Changing a nanobody at the surface of a DUF3718 protein

A tyrosine stands out on the largely helical binding site of the target, a DUF3718 domain-containing protein from Colwelliaceae. It offers a partner a ring to lean on and a hydroxyl for hydrogen bonding. Every structure and every effect on binding described here was predicted by computer, and none was measured.

Target sequence: MNTFKLFTTTAMTCSVLSIVSFSSYAMDKHIETALIDVCKSTLTNNVTKYQKTADSYNLRNKIVAMKVMCNGEDIITFAQKYGANKTAARLEGSISGKVNIIDVAAIEKINVNFQL

Starting nanobody: EVQLVESGGGVVQPGGSLRLSCAASGFTVDTAALYWYRQAAGIERELIAYISGLDTIDYVDSVKGRFTISRDNSENTMYLQMNSLRAEDTGLYYCARVGLRFEGGTLKNLPDSHWGQGTLVTVSS

Backbone model:
Amino acid sequence: MNTFKLFTTTAMTCSVLSIVSFSSYAMDKHIETALIDVCKSTLTNNVTKYQKTADSYNLRNKIVAMKVMCNGEDIITFAQKYGANKTAARLEGSISGKVNIIDVAAIEKINVNFQL
Amino acid sequence: EVQLVESGGGVVQPGGSLRLSCAASGFTVDTAALYWYRQAAGIERELIAYISGLDTIDYVDSVKGRFTISRDNSENTMYLQMNSLRAEDTGLYYCARVGLRFEGGTLKNLPDSHWGQGTLVTVSS
Repeated sequence: MNTFKLFTTTAMTCSVLSIVSFSSYAMDKHIETALIDVCKSTLTNNVTKYQKTADSYNLRNKIVAMKVMCNGEDIITFAQKYGANKTAARLEGSISGKVNIIDVAAIEKINVNFQL
Repeated sequence: EVQLVESGGGVVQPGGSLRLSCAASGFTVDTAALYWYRQAAGIERELIAYISGLDTIDYVDSVKGRFTISRDNSENTMYLQMNSLRAEDTGLYYCARVGLRFEGGTLKNLPDSHWGQGTLVTVSS
């Protein structure tokens, strides 16, 4: 862990205000760790464990399904690839209804890479 | 309502030990990601330790090898065991839960706004 901590945690402010210490050249470590946790939680194929993990980060299933990529693959495909069909189905269900085209087009996907 | 209550601080001599507790209510620590922060006088809070919901653990270099973070799901509590305490470890210690949200199309780390009073650790010779 590095000494960068002051600007990522103690300011209790949006990272955008830290223009002086512009760290946008690397993803916020806490965001990266959270998304890795969410990716890994899908592989448990335990819907309750996945849901608790996403909820603990205040991430809605629709957002996770639409924005999160794990090792270069969208999280639903990632979960299916490793046989986690229950958690993949939970995520598919979050977007199977009406999806606002503007929401999809305006949302940048966020990829995290990690070792299994 | 989500709440985190810190306890276990005190006055110790250099080289001493303390164990801090972070008791959670309103959620289970089982799969939650939790932080320990400290704040010395006149300095902004700094992150010192992290435990993810999948038990990935990390520390800042200044405490690595001396501090140990852990979680007890049966007590719904996170701990920070602090050994080999130094004068520079003096400060208020806080725990926090990680919170993420989208603002303006950008994912941001917005920890819970329910900072408690913290627990004071004083290391003095």

Residues are numbered sequentially along each chain, not by an antibody scheme. At the start, that tyrosine, Tyr57, met all three of the nanobody's binding loops, through Ala33 in CDR1, Tyr50 in CDR2 and Leu100 in CDR3. Each mutant was made from the working design, meaning the best one so far, and compared with it.

The first mutant combined T31S in CDR1 with K108Y in CDR3, and predicted binding was essentially unchanged. Ser31 kept the threonine's contact with target Lys52 and added a hydrogen bond to Lys49, while Tyr108, like the lysine before it, only grazed target Ile31. The pose shifted and binder Leu100 reached Ile31, but the added contacts brought no net benefit, so the starting nanobody remained the working design.

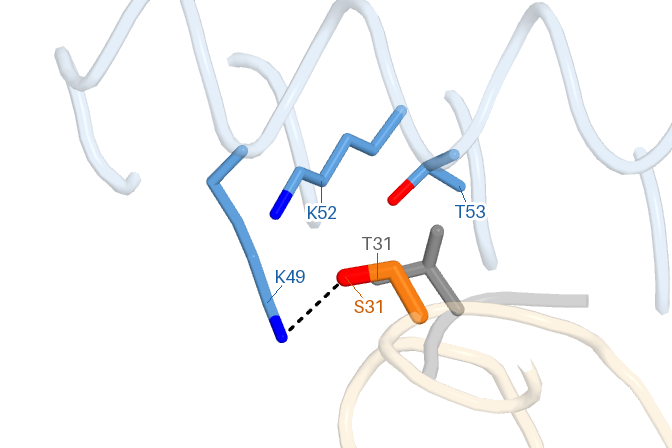
T31S near target Lys49, Lys52 and Thr53, with the old side chain gray, the new one orange and the target's residues blue. These views use one predicted model apiece and draw its polar contacts as dashes; some don't hold up in repeat predictions, and the text doesn't count them.

G53V, in CDR2, was predicted to improve binding. The glycine had made no consistent contact, whereas valine rested against target Lys52 and Ser56. The nanobody moved, bringing its framework Leu47 onto target Lys29 and giving up both the Tyr50 hydrogen bond and the Leu100 packing with target Tyr57. A small nonpolar side chain probably filled space that glycine had left empty. Val53 entered the working design.

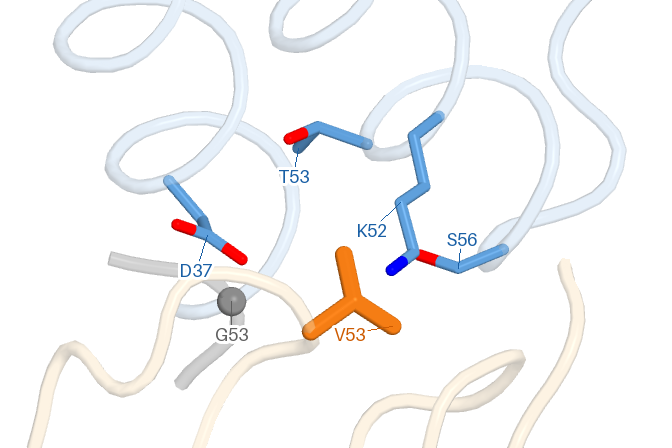
G53V beside target Asp37, Lys52, Thr53 and Ser56.

Next door in CDR2, L54G was expected to reduce affinity sharply. Leu54 had lain against target Lys49, and without its side chain the nanobody could not be placed reliably. Lysine has a long hydrocarbon stem beneath its charge, and covering that stem may have helped anchor the loop. The leucine stayed.

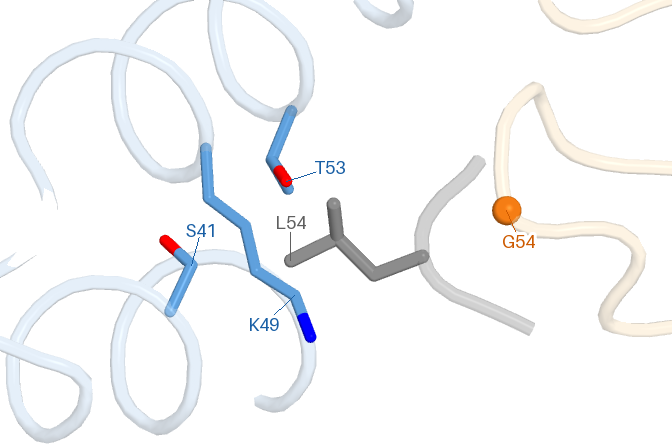
L54G with target Ser41, Lys49 and Thr53.

The CDR2 change V53E was predicted to impair binding severely. Valine's packing against target Lys52 and Ser56 gave way to a complex too uncertain to interpret. A glutamate near a lysine can look attractive, but here a long, charged side chain was probably a poor substitute for a compact nonpolar one.

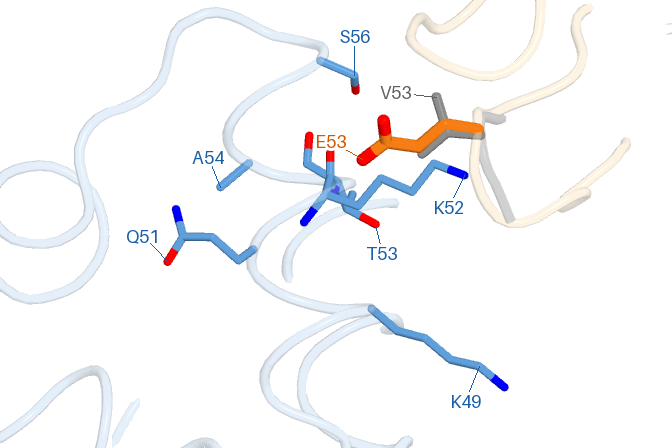
V53E among target Lys49, Lys52, Thr53 and Ser56.

For L100Y with F102L, both in CDR3, expected affinity fell a long way. Leu100 had packed against target Ile31 and Leu59 while its backbone hydrogen-bonded to Tyr57 and Asn58, and Phe102 had covered target Ile63, Lys67 and Ile110. The mutant had no dependable pose. This mostly hydrophobic patch may be sensitive to side-chain shape, although neither change could be blamed separately.

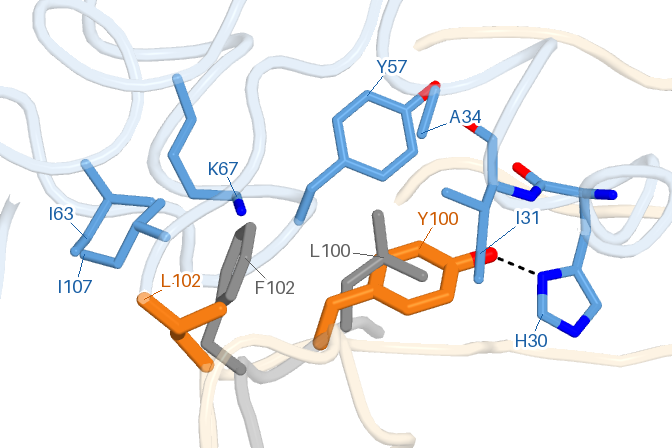
L100Y and F102L near target Ile31, Tyr57, Ile63 and Lys67.

Farther along CDR3, N109Y was predicted to impair binding greatly. Asn109 had formed a hydrogen bond with target His30, and with tyrosine there, no convincing arrangement of the two proteins emerged. The large ring may have been hard to accommodate, though there were no trustworthy new contacts to confirm this.

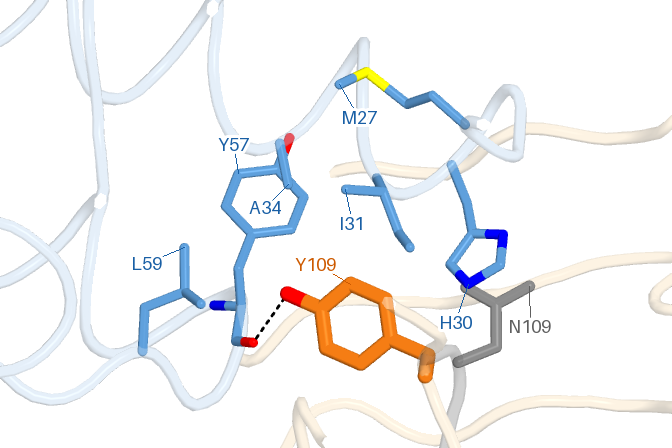
N109Y beside target Met27, His30 and Ile31.

A32N, in CDR1, was expected to reduce affinity and was not kept. Alanine and asparagine both merely brushed target Ser56, and binder Tyr35 even gained a hydrogen bond to target Tyr57. The contacts did not explain the decline.

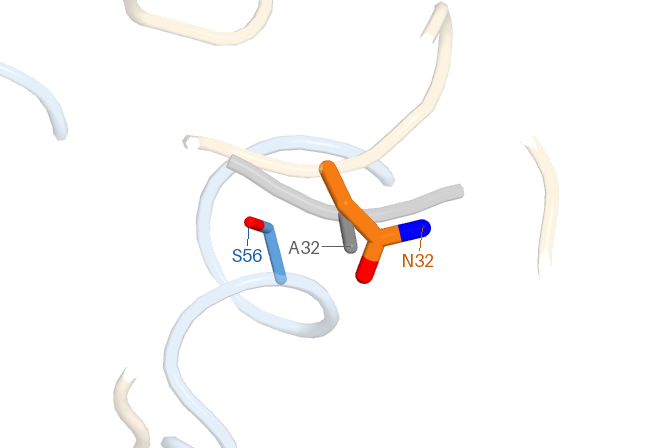
A32N next to target Ser56.

Pairing S52R in CDR2 with L107T in CDR3 brought a steep drop in predicted binding. Ser52 had lightly touched target Asp37, and Leu107 had sat against target Ile31, Leu35 and Ile110. Arginine could in principle pair with the aspartate, yet the mutant could not be positioned with confidence. Crowding at position 52, lost hydrophobic contact at 107, or both could have been responsible.

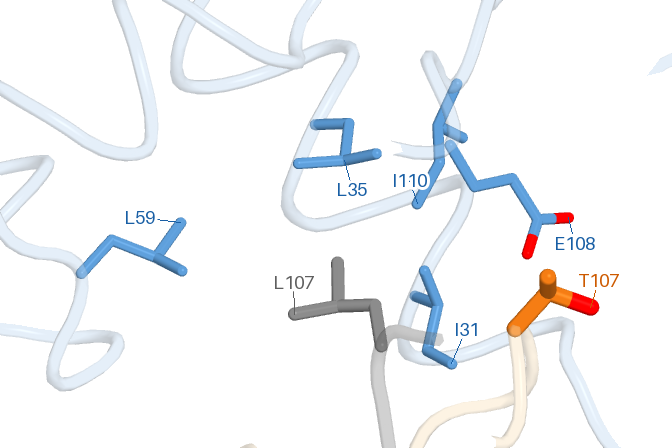
L107T with target Ile31, Leu35, Leu59 and Ile110.

S52Y, made alone in CDR2, was expected to reduce affinity markedly. Where serine had hardly reached target Asp37, tyrosine pressed against both Asp37 and Thr33. However, the pose shifted and binder Val53 lost its contact with target Ser56. Together with the arginine mutant, this suggested that position 52 had little room, so that a large residue made its own contacts at its neighbors' expense.

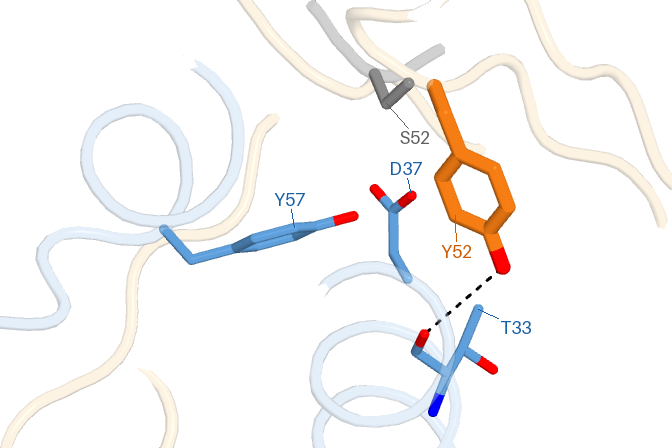
S52Y beside target Thr33, Asp37 and Tyr57.

In CDR3, G105R was predicted to impair binding. A faint contact between glycine and target Lys67 was replaced by a faint one between arginine and target Ala106. Elsewhere, binder Leu100 regained its packing against target Tyr57, while binder Val98 came away from target His30. A positive charge near Lys67 may have been unfavorable, but the contacts gave no clear cause.

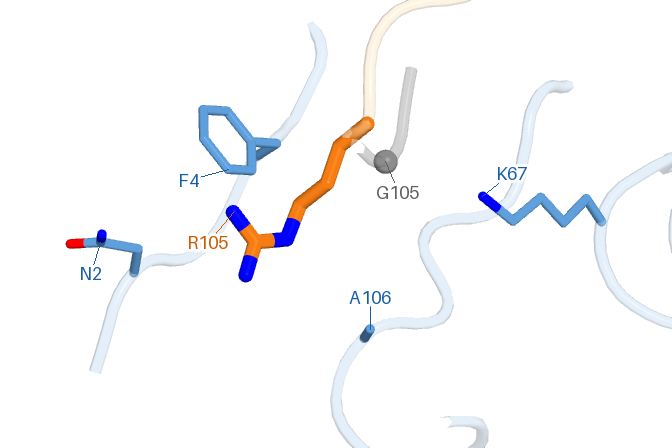
G105R near target Asn2, Phe4, Lys67 and Ala106.

A mutant carrying L54G in CDR2 and L110S in CDR3 was expected to have far lower affinity. The leucines had contacted target Lys49 and Asn58, respectively, and no reliable pose remained without them. Because L54G had been so damaging alone, this result said little about position 110.

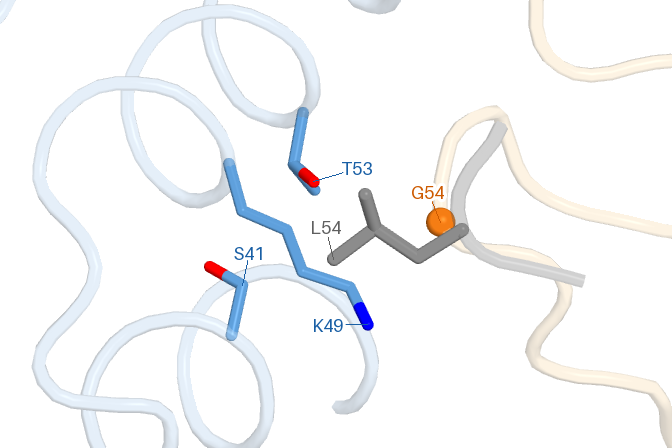
L54G in the double mutant, with target Ser41, Lys49 and Thr53.

Y35W in CDR1 and G105Y in CDR3 together left predicted binding about where it was. Trp35 preserved the tyrosine's packing against target His30 and Thr33 and extended it to Tyr57. Tyr105 made a backbone hydrogen bond to target Lys67, which glycine had only skimmed, and binder Tyr50 gained hydrogen bonds to target Asp37 and Tyr57. More contacts again did not mean a better design, and neither change was carried forward.

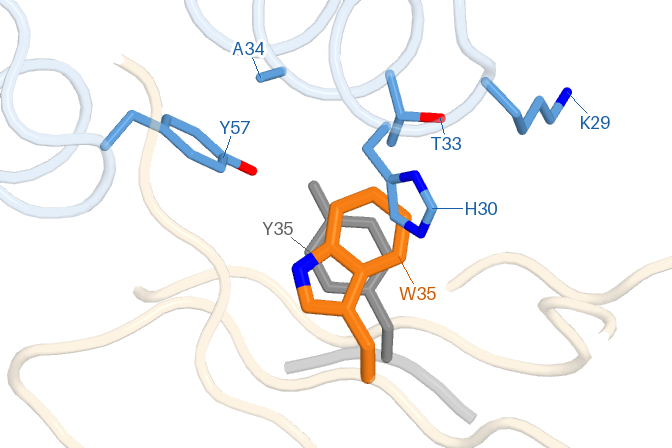
Y35W among target Lys29, His30, Thr33 and Tyr57.

With L54D in CDR2, binding was predicted to be badly impaired. Aspartate might have formed a salt bridge with target Lys49, the leucine's partner, but no credible complex appeared. Since glycine and aspartate both fared poorly, the nonpolar bulk of leucine was probably what mattered.

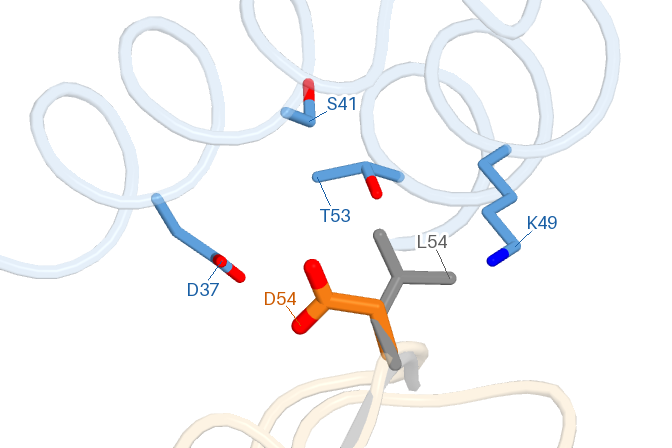
L54D near target Asp37, Ser41, Lys49 and Thr53.

G99Q, in CDR3, was expected to enhance affinity. Glycine had scarcely met target Tyr57, whereas glutamine settled against the adjacent Asn58 as the pose adjusted. Its length and uncharged amide plausibly suited this polar loop residue. The working design now carried both G53V and G99Q.

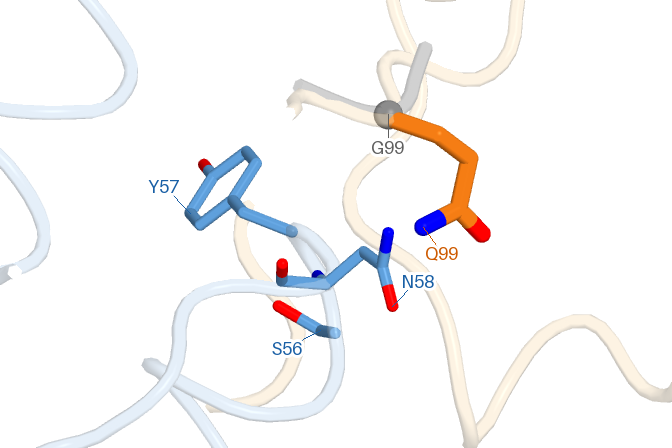
G99Q beside target Ser56, Tyr57 and Asn58.

Back in CDR2, V53T was predicted to impair binding strongly. In the working design, Val53 packed against target Lys52, Thr53 and Ser56, but threonine kept only glancing contact with the latter two. The pose moved, and a new hydrogen bond from binder Tyr35 to target Thr33 did not compensate. Threonine has nearly the shape of valine, with a hydroxyl in place of one methyl, so the result pointed to a need for nonpolar character here.

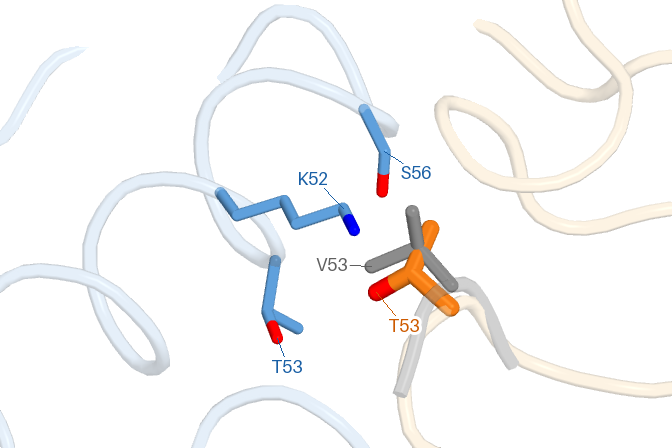
The binder's V53T change with target Lys52, Thr53 and Ser56.

The CDR3 pair L107D and N109P was predicted to improve binding and joined the working design. Leu107 had rested on target Leu35 and Ile110, whereas Asp107 formed a salt bridge and a backbone hydrogen bond with target Lys67. Pro109 gave up the asparagine's hydrogen bond and packing with target His30 and lay against Ile31 and Ile110 instead. Proline may have taken over the hydrophobic role while aspartate supplied a complementary charge, but neither change was tested alone.

The accompanying shift in pose reached the other loops. Binder Thr31 gained a backbone hydrogen bond to target Ser56, and both Ser52 and the Val53 backbone gained hydrogen bonds to target Asp37. Binder Val53, Leu54 and Phe102 lost their packing against target Lys52, Lys49 and Lys67, respectively. Some of the benefit may therefore have come from reseating the whole nanobody.

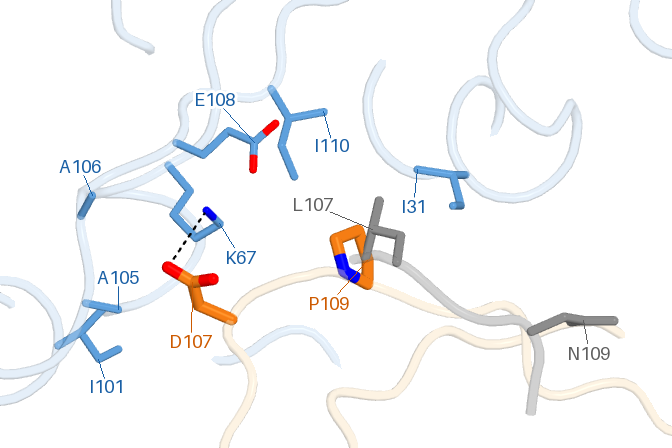
L107D and N109P near target Ile31, Lys67, Glu108 and Ile110.

That mutant, carrying G53V, G99Q, L107D and N109P, was the best design overall. It was predicted to bind far better than the starting nanobody, although confidence in its modelled interface was only moderate.

Final nanobody: EVQLVESGGGVVQPGGSLRLSCAASGFTVDTAALYWYRQAAGIERELIAYISVLDTIDYVDSVKGRFTISRDNSENTMYLQMNSLRAEDTGLYYCARVQLRFEGGTDKPLPDSHWGQGTLVTVSS

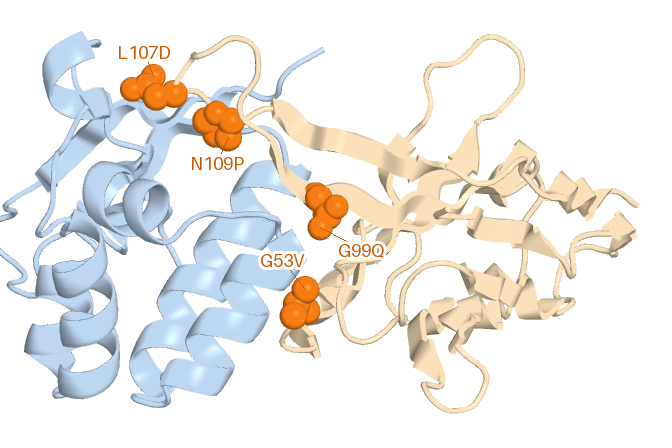
The whole final complex, with the target pale blue, the binder pale orange and the side chains that differ from the start as orange spheres.

The predictions favored a binder that surrounded target Tyr57 and its neighbors. Binder Ala33, Val53 and Gln99 all packed against that tyrosine, Gln99 also engaged target Ser56 and Asn58, and the Leu100 backbone hydrogen-bonded to Tyr57 and Asn58. In CDR2, the preferred combination was a small serine at 52, a compact nonpolar valine at 53 and a larger nonpolar leucine at 54, all hydrogen-bonded to target Asp37 through side chain or backbone. The aromatic binder residues Tyr35 and Tyr50 covered the helical surface at target Lys29, His30 and Thr33.

In CDR3, the predictions favored nonpolar Leu100, Phe102 and Pro109 over the target patch formed by Ile31, Leu59, Ile63 and Ile110, with the acidic Asp107, introduced alongside the proline, facing target Lys67. They argued against bulk at binder position 52, polar or charged replacements at 53, glycine or aspartate at 54, tyrosine at 109 and the joint change of L100Y and F102L, and less strongly against asparagine at 32 and arginine at 105. Above all, they favored keeping positions 53 and 54 nonpolar, even where a nearby target lysine seemed to invite an acid.